Nanobody Mutations at the Surface of a Phage CI Repressor Domain

The target is the N-terminal domain of a bacteriophage CI repressor protein from Desulfovibrionaceae. CI repressors are best known for binding phage DNA and keeping lytic genes switched off.

Target sequence: MCQFNFPEAYARIQEATGCRTQTELAAYLGIRQSSISDAKRRGSIPADWLLILLRRKGFNPDWLISGQGARFLIPCGCAANASADSSQHA

The site combines helical residues, among them Arg12, Glu15, Ala16, Tyr28, Arg56 and Lys57, with loop residues such as Phe59, Arg71 and Phe72. It therefore offers an acidic spot at Glu15, basic groups at Lys57 and Arg71, and nonpolar surface at Ala16, Phe59 and Phe72.

The binder is a nanobody, numbered sequentially along the chain rather than by an antibody scheme.

Starting binder sequence: QVQLQESGGGLVQAGGSLRLSCAVSGSFSSIQFMDWYRQAPGKQRELVASLAKTGRARYADSVKGRFTITRDNAKNTVYLQMNSLKPEDTAVYYCHAVVDLDGGPGPLYHYWGQGTQVTVSS

In the starting model, CDR1 and CDR2 of the binder lie near target residues Glu15, Ala16 and Arg71, while CDR3 reaches Tyr28, Lys57, Phe59 and Phe72. Structures and outcomes alike are computed, not measured: each effect is read from how a structure prediction model scores one interface against another. Every variant is compared with the current lead and replaces it only if it is predicted to be better.

1. The first variant carries Phe33→Ala in CDR1 of the starting design. Phe33 packs against Glu15, Ala16, Phe59 and Arg71 of the target. The mutation is expected to hurt badly, and the starting design remains the current lead. The model no longer places the binder with confidence, so no new contacts can be read. A likely reason is that alanine is too small to replace the broad nonpolar surface of phenylalanine.

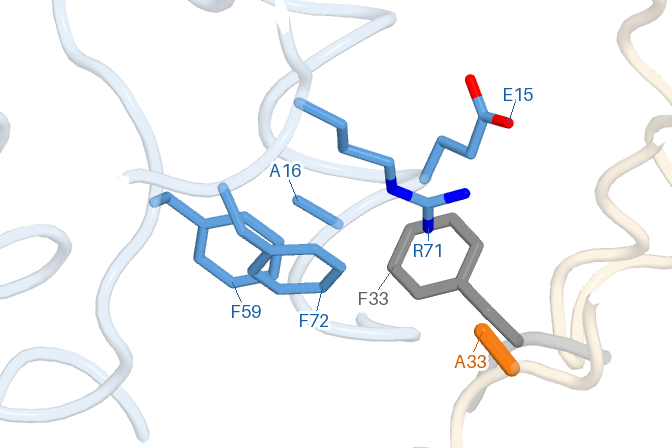
Close-up of Phe33→Ala, with the old side chain in gray, the new one in orange and target residues Glu15, Ala16, Phe59, Arg71 and Phe72 in blue. Dashes in these pictures mark polar contacts in a single prediction; a bond that most other predictions lack is treated as absent in the text.

2. Next comes Pro105→Gln in CDR3. Pro105 makes only light contact with the target's Arg56 and Lys57. Predicted affinity increases, and the variant becomes the current lead. Gln105 still touches Arg56 and Lys57 lightly and now grazes Ala27 as well. Glutamine's polar side chain may suit these basic neighbors better than proline, though such slight contacts explain little of the gain.

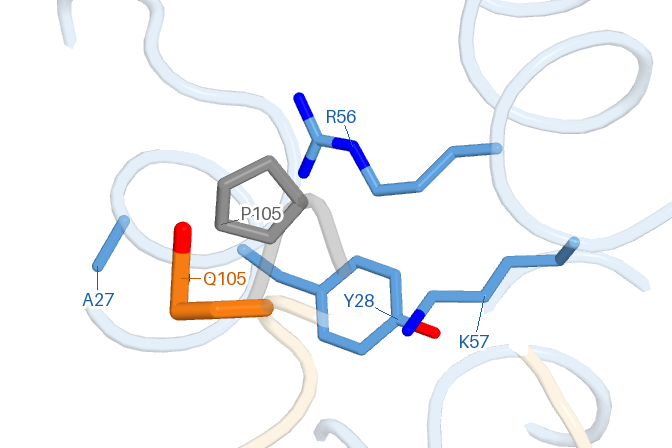
Close-up of Pro105→Gln, with target residues Ala27, Tyr28, Arg56 and Lys57.

3. Asp100→Trp also falls in CDR3. In the current lead, Asp100 hydrogen-bonds to Tyr28 of the target and forms a salt bridge with Lys57. A large loss is predicted, and the Gln105 design stays in the lead. No confident placement remains from which to read the tryptophan's contacts. The swap removes the negative charge that pairs with Lys57, which probably accounts for at least part of the damage.

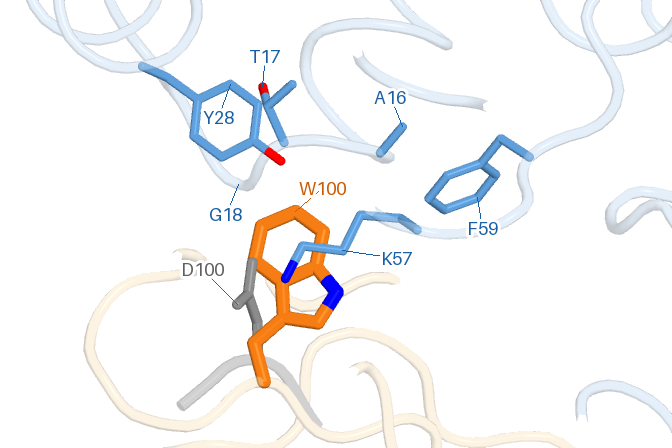
Close-up of Asp100→Trp, with target residues Ala16, Thr17, Gly18, Tyr28, Lys57 and Phe59.

4. In CDR1, this variant tests Gln32→Leu. The side chain of Gln32 hydrogen-bonds to the target's backbone at Ala16 and Thr17. The mutation is expected to help, and Leu32 joins Gln105 in the current lead. Leucine gives up the hydrogen bonds and packs against Ala16 instead. Nonpolar contact with that alanine seems to be worth more here than the polar contacts it replaces.

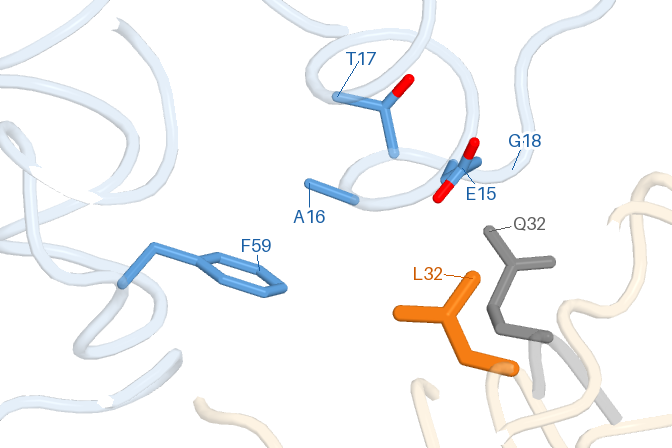
Close-up of Gln32→Leu, with target residues Glu15, Ala16, Thr17, Gly18 and Phe59.

5. The mutation Leu108→Phe exchanges one nonpolar CDR3 side chain for a larger, aromatic one. Leu108 packs against Lys57, Phe59 and Phe72 of the target. Predicted affinity decreases sharply, so the current lead is unchanged. The model finds no confident placement for this variant. Since both residues are nonpolar, the added size of phenylalanine is the likelier problem.

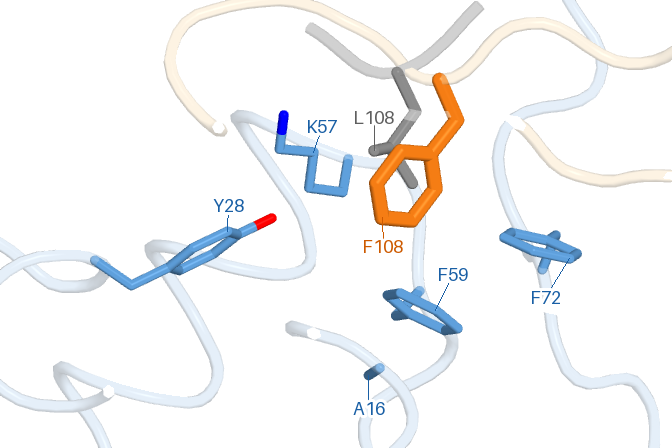
Close-up of Leu108→Phe, with target residues Ala16, Tyr28, Lys57, Phe59 and Phe72.

6. Position 32 is revisited with Leu32→Phe. In the current lead, Leu32 packs against Ala16. The variant is expected to be much worse and is not carried forward. Phe32 covers both Ala16 and Thr17, and the binder's Arg58 gains a salt bridge with Glu8, yet Phe33 loses its packing on Ala16 and Asp100 its hydrogen bond to Tyr28. The bulkier ring perhaps crowds its neighbors, costing more than it adds.

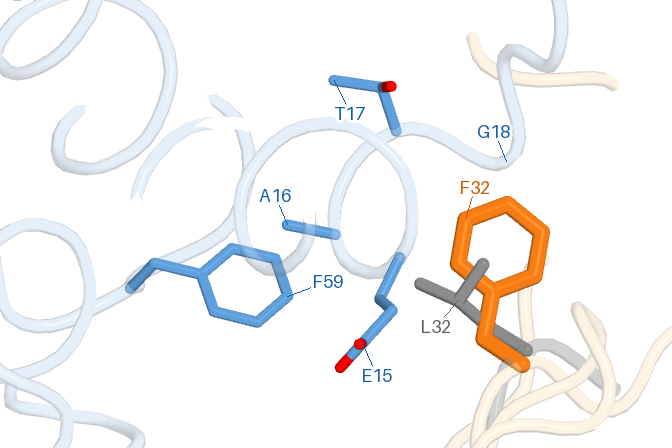
Close-up of Leu32→Phe, with target residues Glu15, Ala16, Thr17, Gly18 and Phe59.

7. Attention moves to CDR2 with Ser50→Pro. Ser50 hydrogen-bonds to Arg71 of the target. Predicted affinity is essentially unchanged, and without a gain the current lead stays in place. Pro50 only skims Arg71, and the hydrogen bond is gone. That bond therefore appears to contribute little to the predicted result, or its loss is offset in a way the contacts do not show.

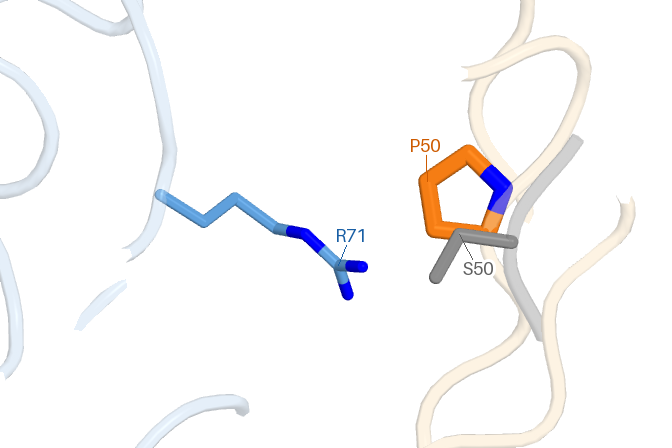
Close-up of Ser50→Pro, with target residue Arg71.

8. Leu32→Asp puts an acid in CDR1 where the current lead packs a leucine against Ala16. The result is a large predicted loss, and Leu32 is kept. Asp32 holds no steady contact with the target. Tyr109 of the binder picks up packing on Ala84, but Asp100 loses its hydrogen bond to Tyr28. A charged side chain is a poor substitute for a nonpolar one beside alanine, which probably matters here.

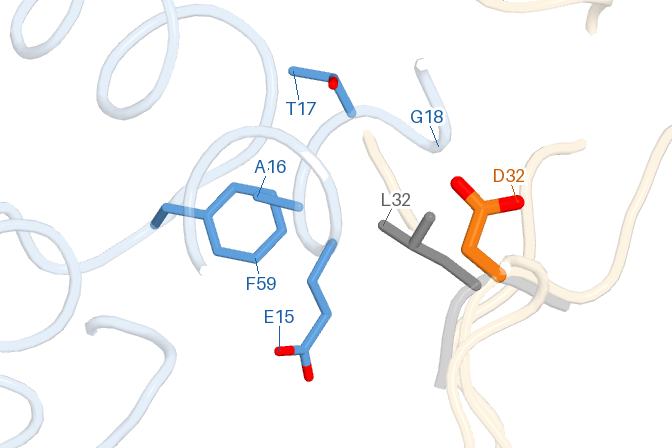
Close-up of Leu32→Asp, with target residues Glu15, Ala16, Thr17, Gly18 and Phe59.

9. At the start of CDR3, His96→Phe replaces a residue that lightly touches the target's Arg71. The mutation is expected to hurt, and the current lead holds. Phe96 has no steady contact with the target. Elsewhere, the binder's Arg58 gains a salt bridge with Glu8, while Tyr37 loses its hydrogen bond to Arg71. That lost bond may contribute, but the contacts do not settle the cause.

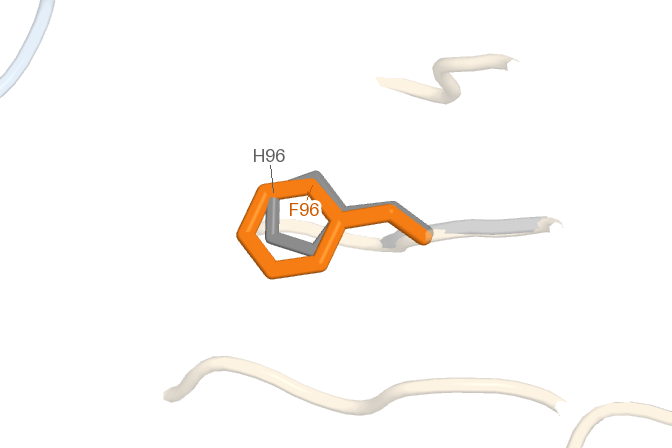
Close-up of His96→Phe, with the old binder laid onto the new pose and no target residue close enough to be drawn.

10. Phe33→Trp keeps an aromatic side chain in CDR1 but enlarges it. Phe33 packs against Glu15, Ala16, Phe59 and Arg71 in the current lead. Predicted affinity decreases, and phenylalanine is retained. Trp33 keeps all of those contacts, adds packing on Trp63 and gains a hydrogen bond to Glu15, but Leu32 loses its packing on Ala16. The extra bulk may disturb this neighbor, so more contacts at one position do not make a better interface overall.

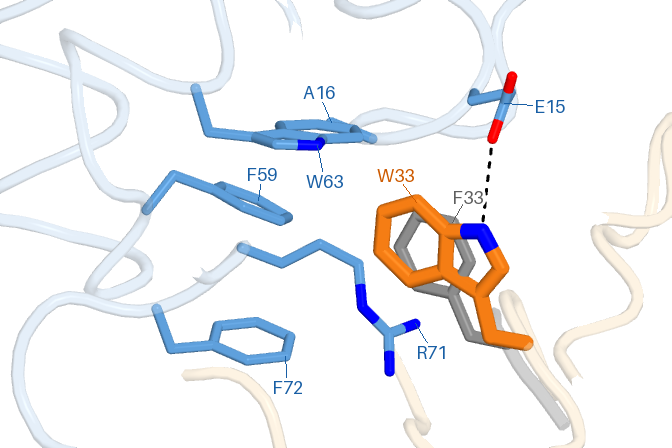
Close-up of Phe33→Trp, with target residues Glu15, Ala16, Phe59, Trp63, Arg71 and Phe72.

11. Phe33→Tyr adds a single hydroxyl group to the same aromatic ring, which again starts out packed against Glu15, Ala16, Phe59 and Arg71. No real change is predicted, and the current lead stands. Tyr33 hydrogen-bonds to Glu15 and still packs on Glu15, Phe59 and Arg71, but its packing on Ala16 disappears, as does that of the binder's Arg56 on Glu15. The polar gain and the packing losses plausibly cancel.

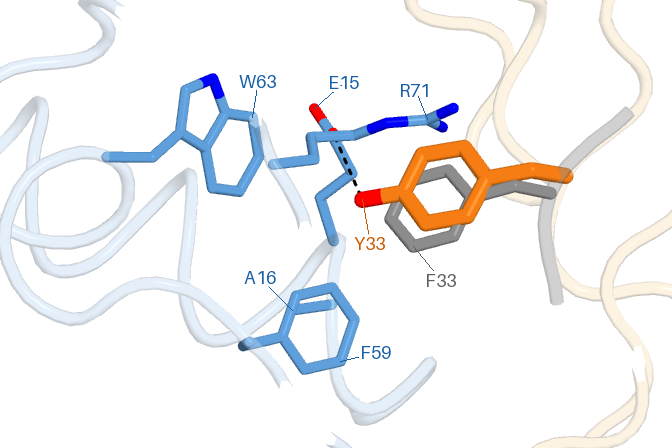
Close-up of Phe33→Tyr, with target residues Glu15, Ala16, Phe59, Trp63 and Arg71.

12. Leu32→Glu tries a longer acid at the CDR1 position that packs on Ala16. A severe loss is predicted, leaving the current lead as it was. The model offers no confident placement, so the fate of the individual contacts is unknown. Glutamate, like aspartate, brings negative charge to a spot where leucine makes nonpolar contact, and that mismatch is the probable reason.

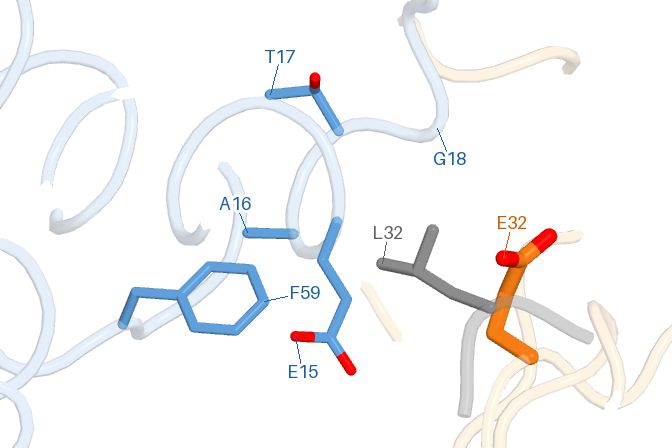
Close-up of Leu32→Glu, with target residues Glu15, Ala16, Thr17, Gly18 and Phe59.

13. In CDR2, the mutation is Arg56→Trp. Arg56 of the binder forms a salt bridge with Glu8 of the target and packs against Glu15. The variant is expected to be far weaker, and the arginine stays. Trp56 still packs on Glu15, but the whole pose shifts and Tyr37 loses its hydrogen bond to Arg71. Losing a positive charge that faces acidic residues is a reasonable explanation.

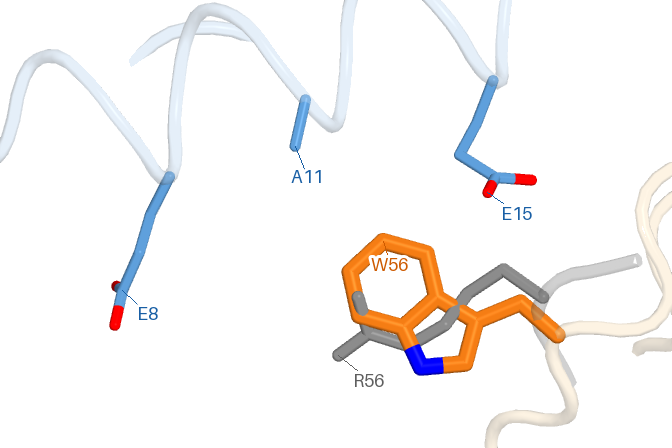
Close-up of Arg56→Trp, with target residues Glu8, Ala11 and Glu15.

14. Leu101→Asp changes a CDR3 residue that has no steady contact with the target. A predicted gain follows, and Asp101 joins Leu32 and Gln105 in the current lead. The new side chain makes no steady contact either, so the interface does not explain the improvement. An acid may simply suit an exposed position better than leucine, but that is a guess.

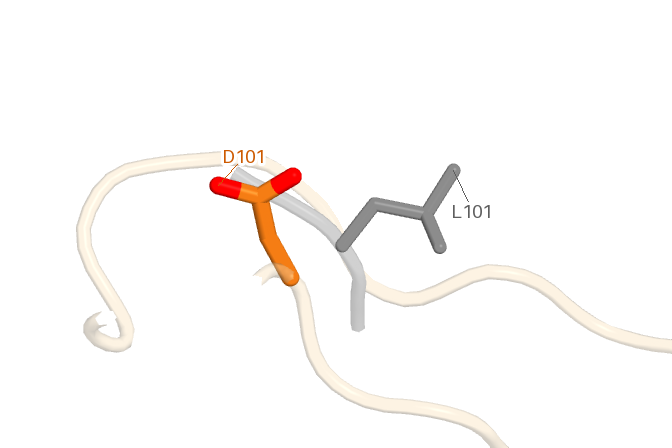
Close-up of Leu101→Asp, with no target residue close enough to be drawn.

15. A second mutation at position 50 of CDR2, Ser50→Trp, replaces the small residue that hydrogen-bonds to Arg71. It is expected to hurt, and serine remains in the current lead. Trp50 packs against Glu15, Trp63 and Arg71, but the binder loses Leu32's packing on Ala16 and Arg58's salt bridge with Glu15. The large ring probably gains its contacts at its neighbors' expense.

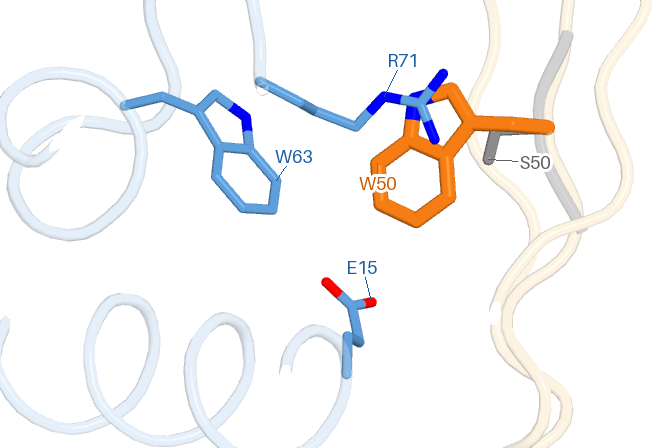
Close-up of Ser50→Trp, with target residues Glu15, Trp63 and Arg71.

16. Arg58→Asn, also in CDR2, removes a side chain that forms a salt bridge with the target's Glu15. Predicted affinity decreases, and the current lead does not change. Asn58 has no steady contact with the target, and the pose shifts. Asparagine is shorter and uncharged, so it cannot replace the salt bridge.

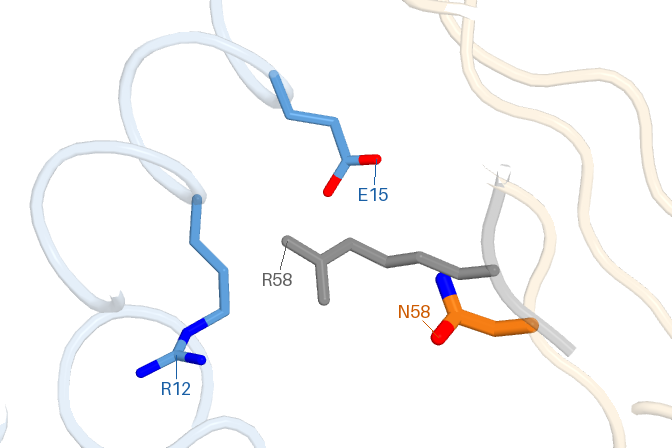
Close-up of Arg58→Asn, with target residues Arg12 and Glu15.

17. Phe33→Ala is tested again, now alongside Leu32, Asp101 and Gln105. In this lead, Phe33 packs against Glu15, Ala16 and Phe59. The predicted loss is again large, and the mutation is rejected. Ala33 only grazes Arg71, the pose shifts and Leu32 loses its packing on Ala16, although Gln105 gains a hydrogen bond to Arg56. The small side chain again seems unable to fill the aromatic ring's role.

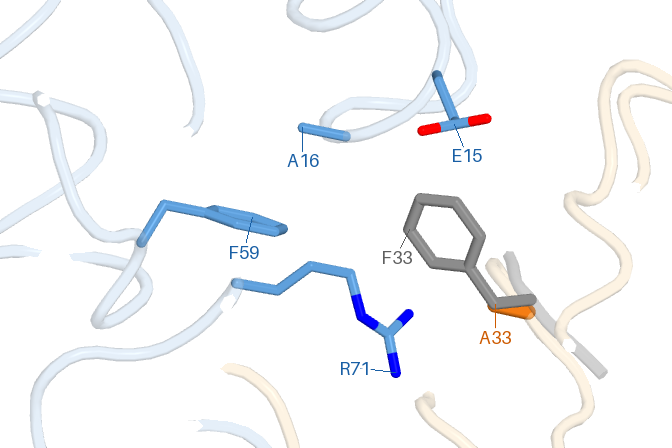
Close-up of Phe33→Ala in the later lead, with target residues Glu15, Ala16, Phe59 and Arg71.

The best design overall carries Gln32→Leu, Leu101→Asp and Pro105→Gln. Its predicted gain over the starting design is large, though the modelled interface is only moderately confident and real binding remains unknown.

Final binder sequence: QVQLQESGGGLVQAGGSLRLSCAVSGSFSSILFMDWYRQAPGKQRELVASLAKTGRARYADSVKGRFTITRDNAKNTVYLQMNSLKPEDTAVYYCHAVVDDDGGQGPLYHYWGQGTQVTVSS

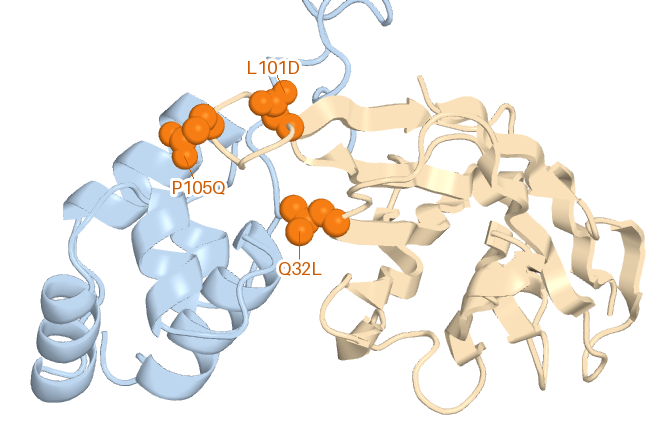
The whole final complex, with the target in pale blue, the binder in pale orange and the side chains that differ from the start as orange spheres.

What this target wants, according to the predictions, is a nonpolar core framed by well-placed charges. At position 33, they favor an aromatic side chain of moderate size against Glu15, Ala16 and Phe59: phenylalanine and tyrosine score alike, tryptophan is worse and alanine much worse. At position 32, they favor leucine beside Ala16, over glutamine and far over phenylalanine or either acid. At position 108, leucine suits the surface formed by Lys57, Phe59 and Phe72, and phenylalanine is best avoided.

Charge matters around this core. Asp100 is favored opposite Lys57 and Tyr28, while Arg56 and Arg58 suit the acidic side of the site around Glu15; the uncharged replacements tried at these three positions all lose. Position 50 tolerates serine or proline but not tryptophan. Histidine is preferred to phenylalanine at position 96, for reasons that remain unclear. Gln105 and Asp101 are each predicted to help, but their contacts explain little, so they are weaker guides to general rules. Above all, the predictions warn against bulk that wins new contacts while disturbing those already in place.